User: How can a nanobody grip a strand surface where aromatic and aliphatic side chains lie among charged and polar ones? The target is the protein export chaperone SecB from Bacteroidota.

Target sequence: MSNPSTSNIQFESFSVRESHIKFNEPGKYKINIQFTPKGYIFINLNQFHLKLDVNIKDAEDKFEIKLSTISVFTYPEEASVDEYKQSLFILNAPAIVFPYIRAYISSLTALSGMPTLTLPTLNMANLGEELKANLSEVLD

Starting nanobody: QVQLQESGGGLVQPGGSLRLSCAASGTTFGLLAVGWYRQAPGKERELVASILIGDKKKYAESVEGRFTISRDNVKNTLYLQMNSLKPEDTAMYYCRDYYEDSWGQGTQVTVSS

This is the structural model for those sequences.
């Protein structure tokens, strides 16, 4: 009956747990953006938690933004965790979360008296491969 | 890196009660996804109870109804209330932060007459 794609993973929440912005100088910026993804699969509770940290830094240290974020998803008891580790957890979940991070950074910079910074559209496949290497199963 | 320290263990008679505490410090998000584990001599470490975001809780079958997991996010402390203790509950008890994959050093609980 159900499609094993996005209809079988439910986004529950997004939260920013830590947010740091440092603005040293105005000027032209040469931006470097780094994501650090980790995933946690709580087998007996049917939850997937995506920890997605972002560091945005000017090459000459004129500013820096650091975010630590946690997103919570639930999935059906009958789901195949092994199949989800190859698809929904590493592709669909980050794709759901990324717009929240983009909106947060745009709002943060705009409200901080800086020129608004909007993250570009990113290739989710590269992020998904890194996340796949950083999945943990919690058998609790 | 989060640092975890357990306390509250000790010697107690069968049927007695103890309350374990786990204090968290460091640069963590706090105690959002945490649990208690125990290890008796010669046995593997086993889950006792866990608590996740939204207070989603899970207990091992052997302790359900007798133990209660809780946390105080203001004090950054995880608790385990242990009632109706039995000799088979004798073990070293550890707290764990799942996001940091960090463990405390443990506190000994001994249930003996």
């Amino acid at each position: 009956m159900s499609n094993p794609s996005t209809s079988n993973i439910q986004f529950e929440s997004f939260s920013v747990r830590e947010s740091h912005i440092k603005f040293n100088e105005p000027g032209k910026y040469k931006i470097n953006i780094q994501f650090t993804p980790k995933g946690y699969i709580f087998i007996n509770l049917n939850q997937f938690h995506l920890k997605l940290d972002v560091n945005i830094k000017d090459a000459e240290d004129k500013f820096e933004i650091k975010l630590s974020t946690i997103s919570v998803f639930t999935y059906p008891e009958e789901a195949s965790v092994d199949e989800y580790k190859q698809s929904l957890f590493i592709l669909n979940a980050p794709a759901i979360v990324f717009p929240y991070i983009r909106a947060y950074i745009s709002s943060l910079t705009a409200l901080s008296g800086m020129p608004t910074l909007t993250l570009p559209t990113l290739n989710m496949a590269n992020l998904g491969e890194e996340l796949k290497a950083n999945l943990s199963e919690v058998l609790d | 890196q989060v640092q975890l320290q357990e306390s509250g263990g000790g010697l107690v008679q069968p049927g007695g009660s103890l309350r374990l505490s786990c204090a968290a410090s460091g640069t963590t998000f706090g105690l959002l996804a945490v649990g208690w584990y125990r290890q008796a001599p010669g046995k593997e470490r086993e889950l006792v109870a866990s608590i996740l975001i939204g207070d989603k809780k899970k207990y091992a079958e052997s302790v359900e109804g007798r133990f209660t997991i809780s946390r105080d996010n203001v004090k950054n402390t995880l608790y385990l209330q242990m009632n109706s203790l039995k000799p088979e509950d004798t073990a070293m008890y550890y707290c764990r932060d799942y996001y940091e994959d960090s463990w405390g050093q443990g506190t000994q609980v001994t249930v003996s007459s």

Expert: It has to cover nonpolar surface without stranding polar groups. The structures and outcomes here are all computed, so however plausible they seem, none is a measurement. Numbering is sequential along each chain, with no antibody scheme. Every substitution is in the binder and is made on the parent sequence, the best design so far.

User: What about valine in place of Ser50 and glutamine in place of Leu52?

Expert: Ser50 grazes target Leu45 and Asp140, while Leu52 rests against target Phe42, Leu45 and His49. The pair is predicted to be strongly deleterious. No reliable binding arrangement emerges. An amide may suit this greasy patch poorly, but either substitution could be responsible.

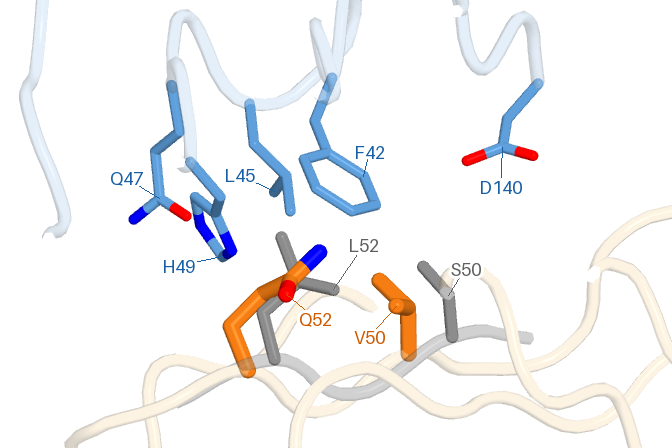
Valine in place of Ser50 and glutamine in place of Leu52, old side chains gray and new ones orange, with target Phe42, Leu45 and His49 in blue. Here and below, any dashes link polar atoms that lie close in one sampled model; some don't hold up in repeat predictions, and the text doesn't count them.

User: And aspartate in place of Phe29?

Expert: This CDR1 ring lies against target Arg17, Lys51, Ser68 and Ile70. The modelled interface improves, and this design becomes the parent sequence. Asp29 forms a salt bridge with target Lys51, while binder Ala33, Leu52 and Ile53 gain contact with target Phe42, Gln47 and His49, respectively. A carboxylate probably complements this basic corner better than a ring does.

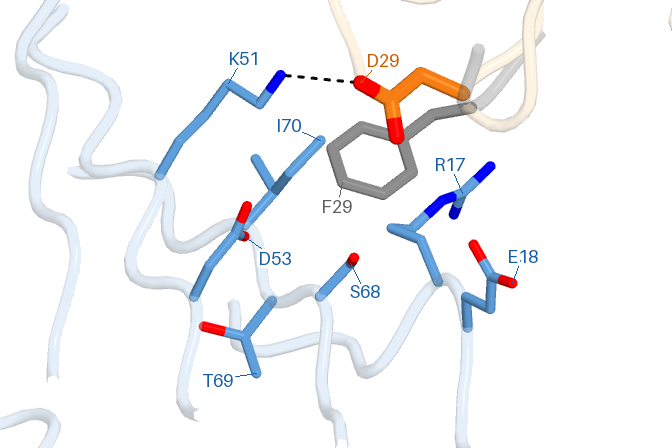
Aspartate in place of Phe29, with target Arg17, Lys51 and Ile70.

User: What happens with threonine in place of Leu32 and valine in place of Tyr98?

Expert: Leu32 touches target Arg17, and Tyr98 in CDR3 covers target Phe42, Val138 and Asp140. The modelled interaction gets much weaker. Thr32 hardly reaches Arg17, and Val98 meets target Tyr40 and Val138 but leaves Phe42, as does binder Ala33. Uncovering that ring may be costly, though the two effects cannot be separated.

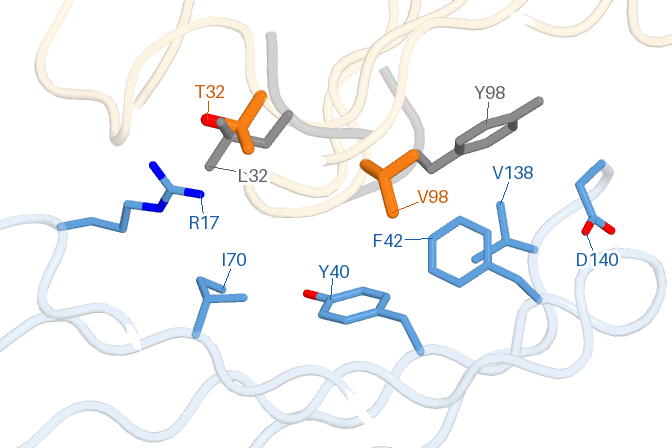
Threonine in place of Leu32 and valine in place of Tyr98, with target Arg17, Phe42 and Val138.

User: How about glutamine in place of Lys56?

Expert: Lys56 in CDR2 leans on target Leu45. The substitution is expected to hurt. Gln56 hydrogen-bonds to target Gln47, but the Leu45 contact goes, along with the packing that arrived with Asp29. The new bond apparently does not repay those losses.

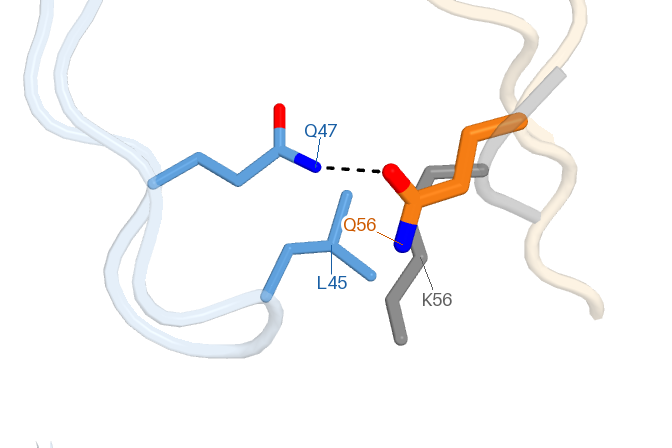
Glutamine in place of Lys56, with target Leu45 and Gln47.

User: And aspartate in place of Lys58 with tryptophan in place of Tyr99?

Expert: Lys58 touches target Leu45. Tyr99 nestles among target Tyr40, His49, Lys51 and Ile70, hydrogen-bonding to His49 and making a backbone hydrogen bond with Tyr40. This design is predicted to be harmful. Asp58 bonds to target Asn44, and Trp99 keeps His49 and Ile70 but trades Tyr40 and Lys51 for target Arg17. Binder Asp29 also switches from Lys51 to Arg17. The larger ring may disturb this arrangement, though the charge reversal could contribute.

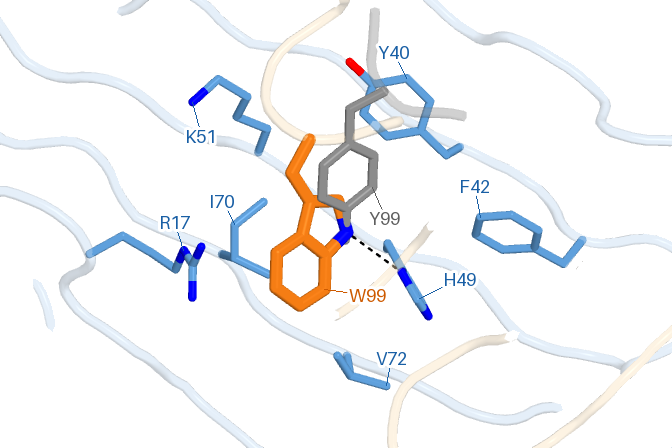
Tryptophan in place of Tyr99, with target Arg17, Tyr40, His49 and Lys51.

User: What does asparagine in place of Asp29 do?

Expert: Asp29 pairs with target Lys51. With the amide, the modelled interface deteriorates. Asn29 only brushes target Arg17, Glu18 and Ser68, and packing elsewhere loosens. Since the two side chains have nearly the same shape, the charge is probably what matters.

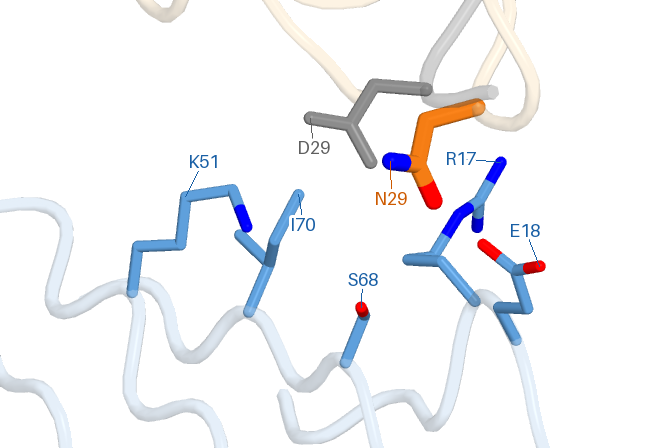
Asparagine in place of Asp29, with target Arg17, Glu18 and Lys51.

User: What about isoleucine in place of Thr28 and arginine in place of Lys58?

Expert: Thr28 scarcely reaches target Glu18, and Lys58 lies along target Leu45. Together they are predicted to be beneficial, and both enter the parent sequence. Ile28 settles against Glu18. Arg58 keeps Leu45, adds target Asn44 and hydrogen-bonds to the backbone of target Asp140. Longer reach at both edges of the site may explain the gain, but neither substitution can be credited alone.

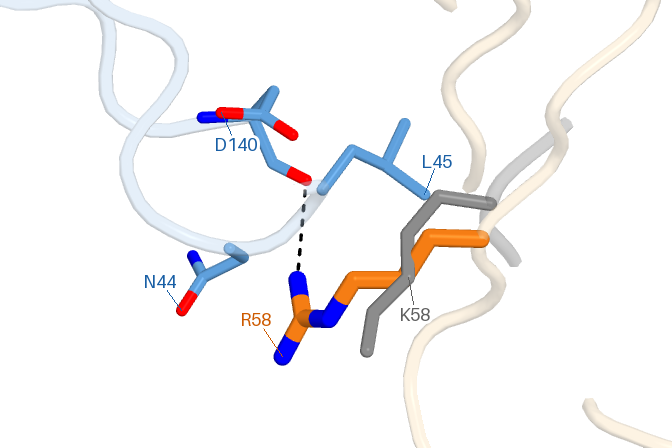
Arginine in place of Lys58, with target Asn44, Leu45 and Asp140.

User: And arginine in place of Asp29 with serine in place of Tyr99?

Expert: Asp29 holds target Lys51, and Tyr99 spans target Tyr40, His49, Lys51 and Ile70. This combination is expected to hurt badly. The nanobody can no longer be placed with confidence. Plausibly, arginine is repelled by the basic corner and serine leaves the ring's space empty.

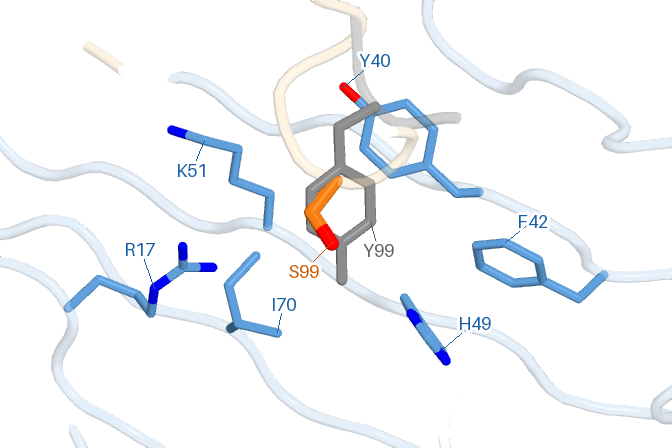
Serine in place of Tyr99, with target Tyr40, His49, Lys51 and Ile70.

User: How about glutamate in place of Leu52 and phenylalanine in place of Tyr98?

Expert: Leu52 contacts target Phe42, Leu45 and Gln47, while Tyr98 contacts target Phe42, Val138 and Asp140. The design is predicted to be very harmful, and its binding geometry is uncertain. Burying a charge against nonpolar residues is a likely cost, although the lost hydroxyl may also matter.

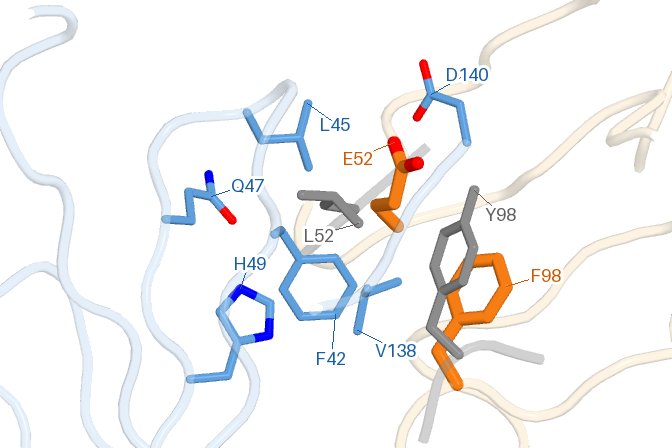
Glutamate in place of Leu52 and phenylalanine in place of Tyr98, with target Phe42, Leu45 and Val138.

User: What happens with threonine in place of Asp29?

Expert: The aspartate's partner is still target Lys51. The modelled interaction gets far weaker. Thr29 rests against target Arg17 but cannot form a salt bridge, and binder Tyr37 loses a hydrogen bond to the backbone of target Leu139. Simple contact seems a poor replacement for charge pairing.

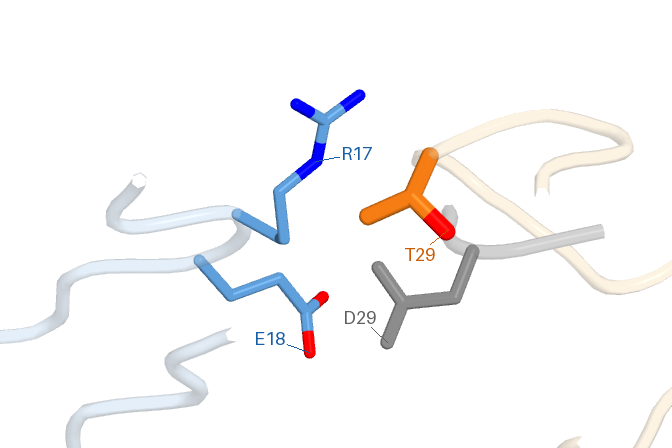
Threonine in place of Asp29, with target Arg17 and Glu18 and the old binder overlaid on the new pose.

User: And asparagine in place of Ile28 with leucine in place of Ile53?

Expert: Ile28 touches target Glu18, and Ile53 touches target His49 and Val72. The pair is predicted to be neutral, so the parent sequence stays. Asn28 hydrogen-bonds to Glu18, while Leu53 keeps both contacts and makes a backbone hydrogen bond with target Gln47. Both positions may be tolerant, unless opposing effects cancel.

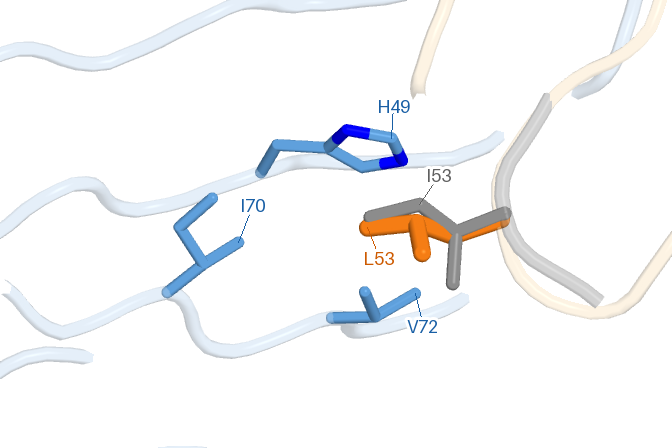
Leucine in place of Ile53, with target His49, Ile70 and Val72.

User: What about isoleucine in place of Leu52?

Expert: Leu52 sits against target Phe42, Leu45 and Gln47. The modelled interface deteriorates sharply. Ile52 keeps those neighbours and adds target His49, but binder Ile28, Asp29 and Tyr37 lose their links to target Glu18, Lys51 and Leu139. Branching nearer the backbone may shift the whole nanobody, spoiling distant contacts.

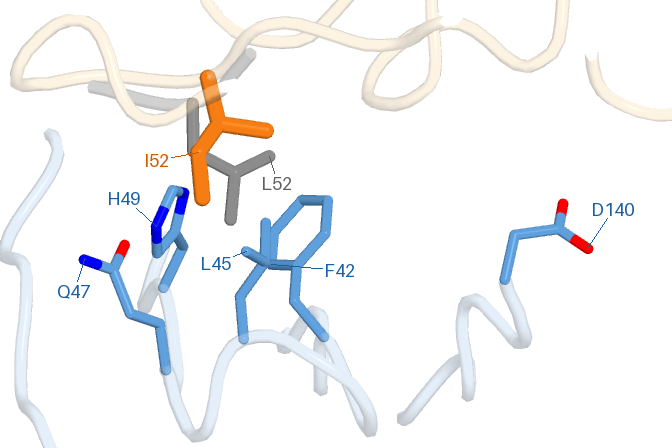
Isoleucine in place of Leu52, with target Phe42, Leu45, Gln47 and His49.

User: How about isoleucine in place of Leu31 and asparagine in place of Asp101?

Expert: Neither original residue touches the target consistently. The pair is predicted to be helpful and joins the parent sequence. The new residues make no steady contact either. Binder Ile28 gains a backbone hydrogen bond with target Arg17, and Asp29 now pairs with both Arg17 and Lys51, while binder Tyr37 and Leu47 release target Leu139 and Asp140. An indirect effect on loop shape is possible, but the contacts do not establish a cause.

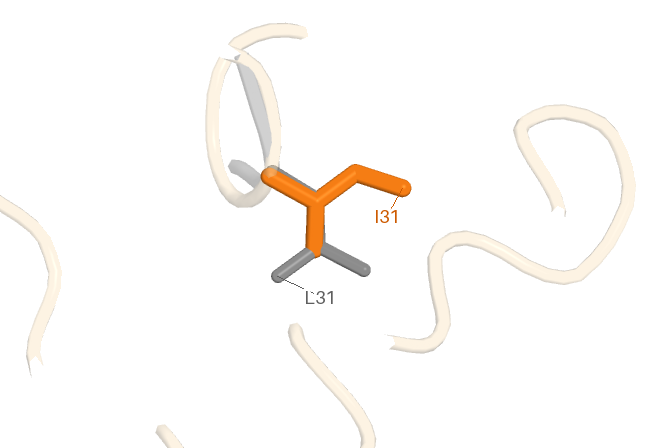
Isoleucine in place of Leu31, with no target residue near enough to draw.

User: And asparagine in place of Asp29 with methionine in place of Arg58?

Expert: Asp29 bridges target Arg17 and Lys51, and Arg58 engages target Asn44, Leu45 and the Asp140 backbone. This design is predicted to be strongly deleterious. Asn29 only skims target Arg17 and Ser68, and Met58 keeps arginine's neighbours without the hydrogen bond. Losing the charge probably contributes, as asparagine alone suggests, but methionine's share is unclear.

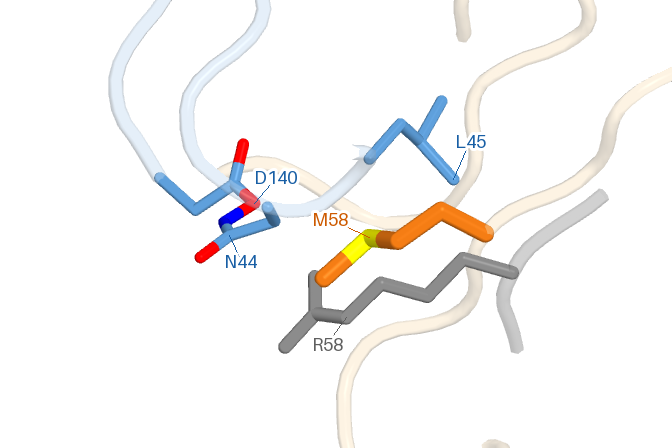
Methionine in place of Arg58, with target Asn44, Leu45 and Asp140.

User: What happens with isoleucine in place of Ala33 and alanine in place of Ser50?

Expert: Ala33 abuts target Phe42, and Ser50 lies at the fringe of target Leu45 and Asp140. The modelled interaction gets much weaker, leaving no dependable complex to inspect. Isoleucine may crowd Phe42, or the serine may matter more than its light contacts suggest.

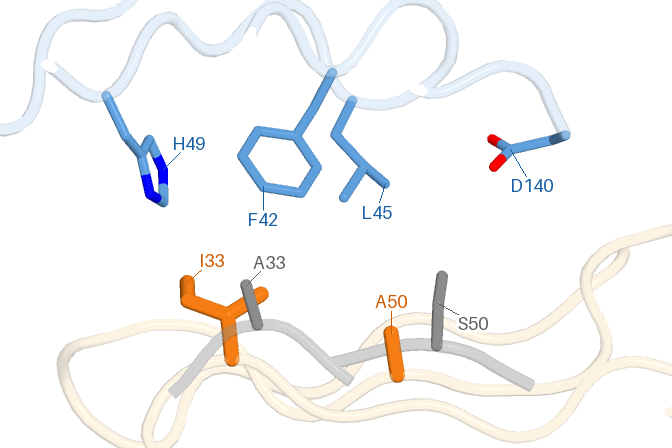
Isoleucine in place of Ala33 and alanine in place of Ser50, with target Phe42, Leu45 and Asp140.

User: What about phenylalanine in place of Leu32 and tryptophan in place of Tyr98?

Expert: Leu32 now only grazes target Arg17 and Ile70, while Tyr98 covers target Phe42, Val138 and Asp140. These substitutions are expected to hurt greatly. No trustworthy placement emerges, so crowding by the larger side chains is only a guess.

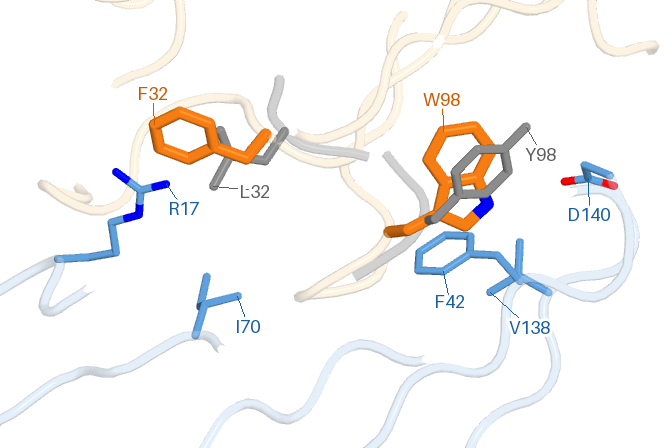
Phenylalanine in place of Leu32 and tryptophan in place of Tyr98, with target Arg17, Phe42 and Val138.

User: Which design is best overall?

Expert: It is the one carrying Ile28, Asp29, Ile31, Arg58 and Asn101. Its interface is confidently modelled and predicted to be far better than the starting one.

Final sequence: QVQLQESGGGLVQPGGSLRLSCAASGTIDGILAVGWYRQAPGKERELVASILIGDKKRYAESVEGRFTISRDNVKNTLYLQMNSLKPEDTAMYYCRDYYENSWGQGTQVTVSS

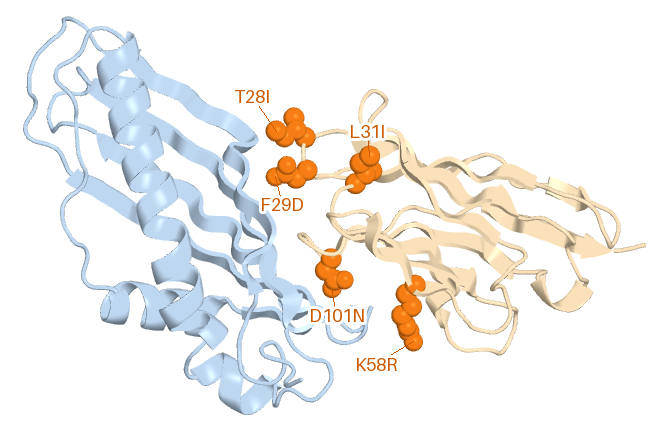
The final complex, with the target pale blue, the binder pale orange and side chains that differ from the start as orange spheres.

User: What does this target want from a binder?

Expert: The predictions favor a negative charge at binder position 29, facing target Arg17 and Lys51, where aspartate outdoes phenylalanine, asparagine and threonine. Around target Phe42, they favor the binder's small Ala33, aliphatic Leu52 and aromatic Tyr98, with Tyr99 supplying both a ring and a hydrogen bond at target His49. At the edge, they favor a long hydrogen-bond donor, Arg58, reaching the target's Asp140 backbone, and retaining Lys56 beside target Leu45. Only binder positions 29, 52 and 56 are varied alone, so the other preferences are less certain, and 28 and 53 appear to allow some freedom.

The predictions disfavor removing the charge at 29 or replacing Leu52, even with its isomer. Designs that resize either tyrosine or alter Ser50 also fare poorly, and a new local contact seems a bad trade when it costs the packing around target Phe42 or the salt bridge to target Lys51.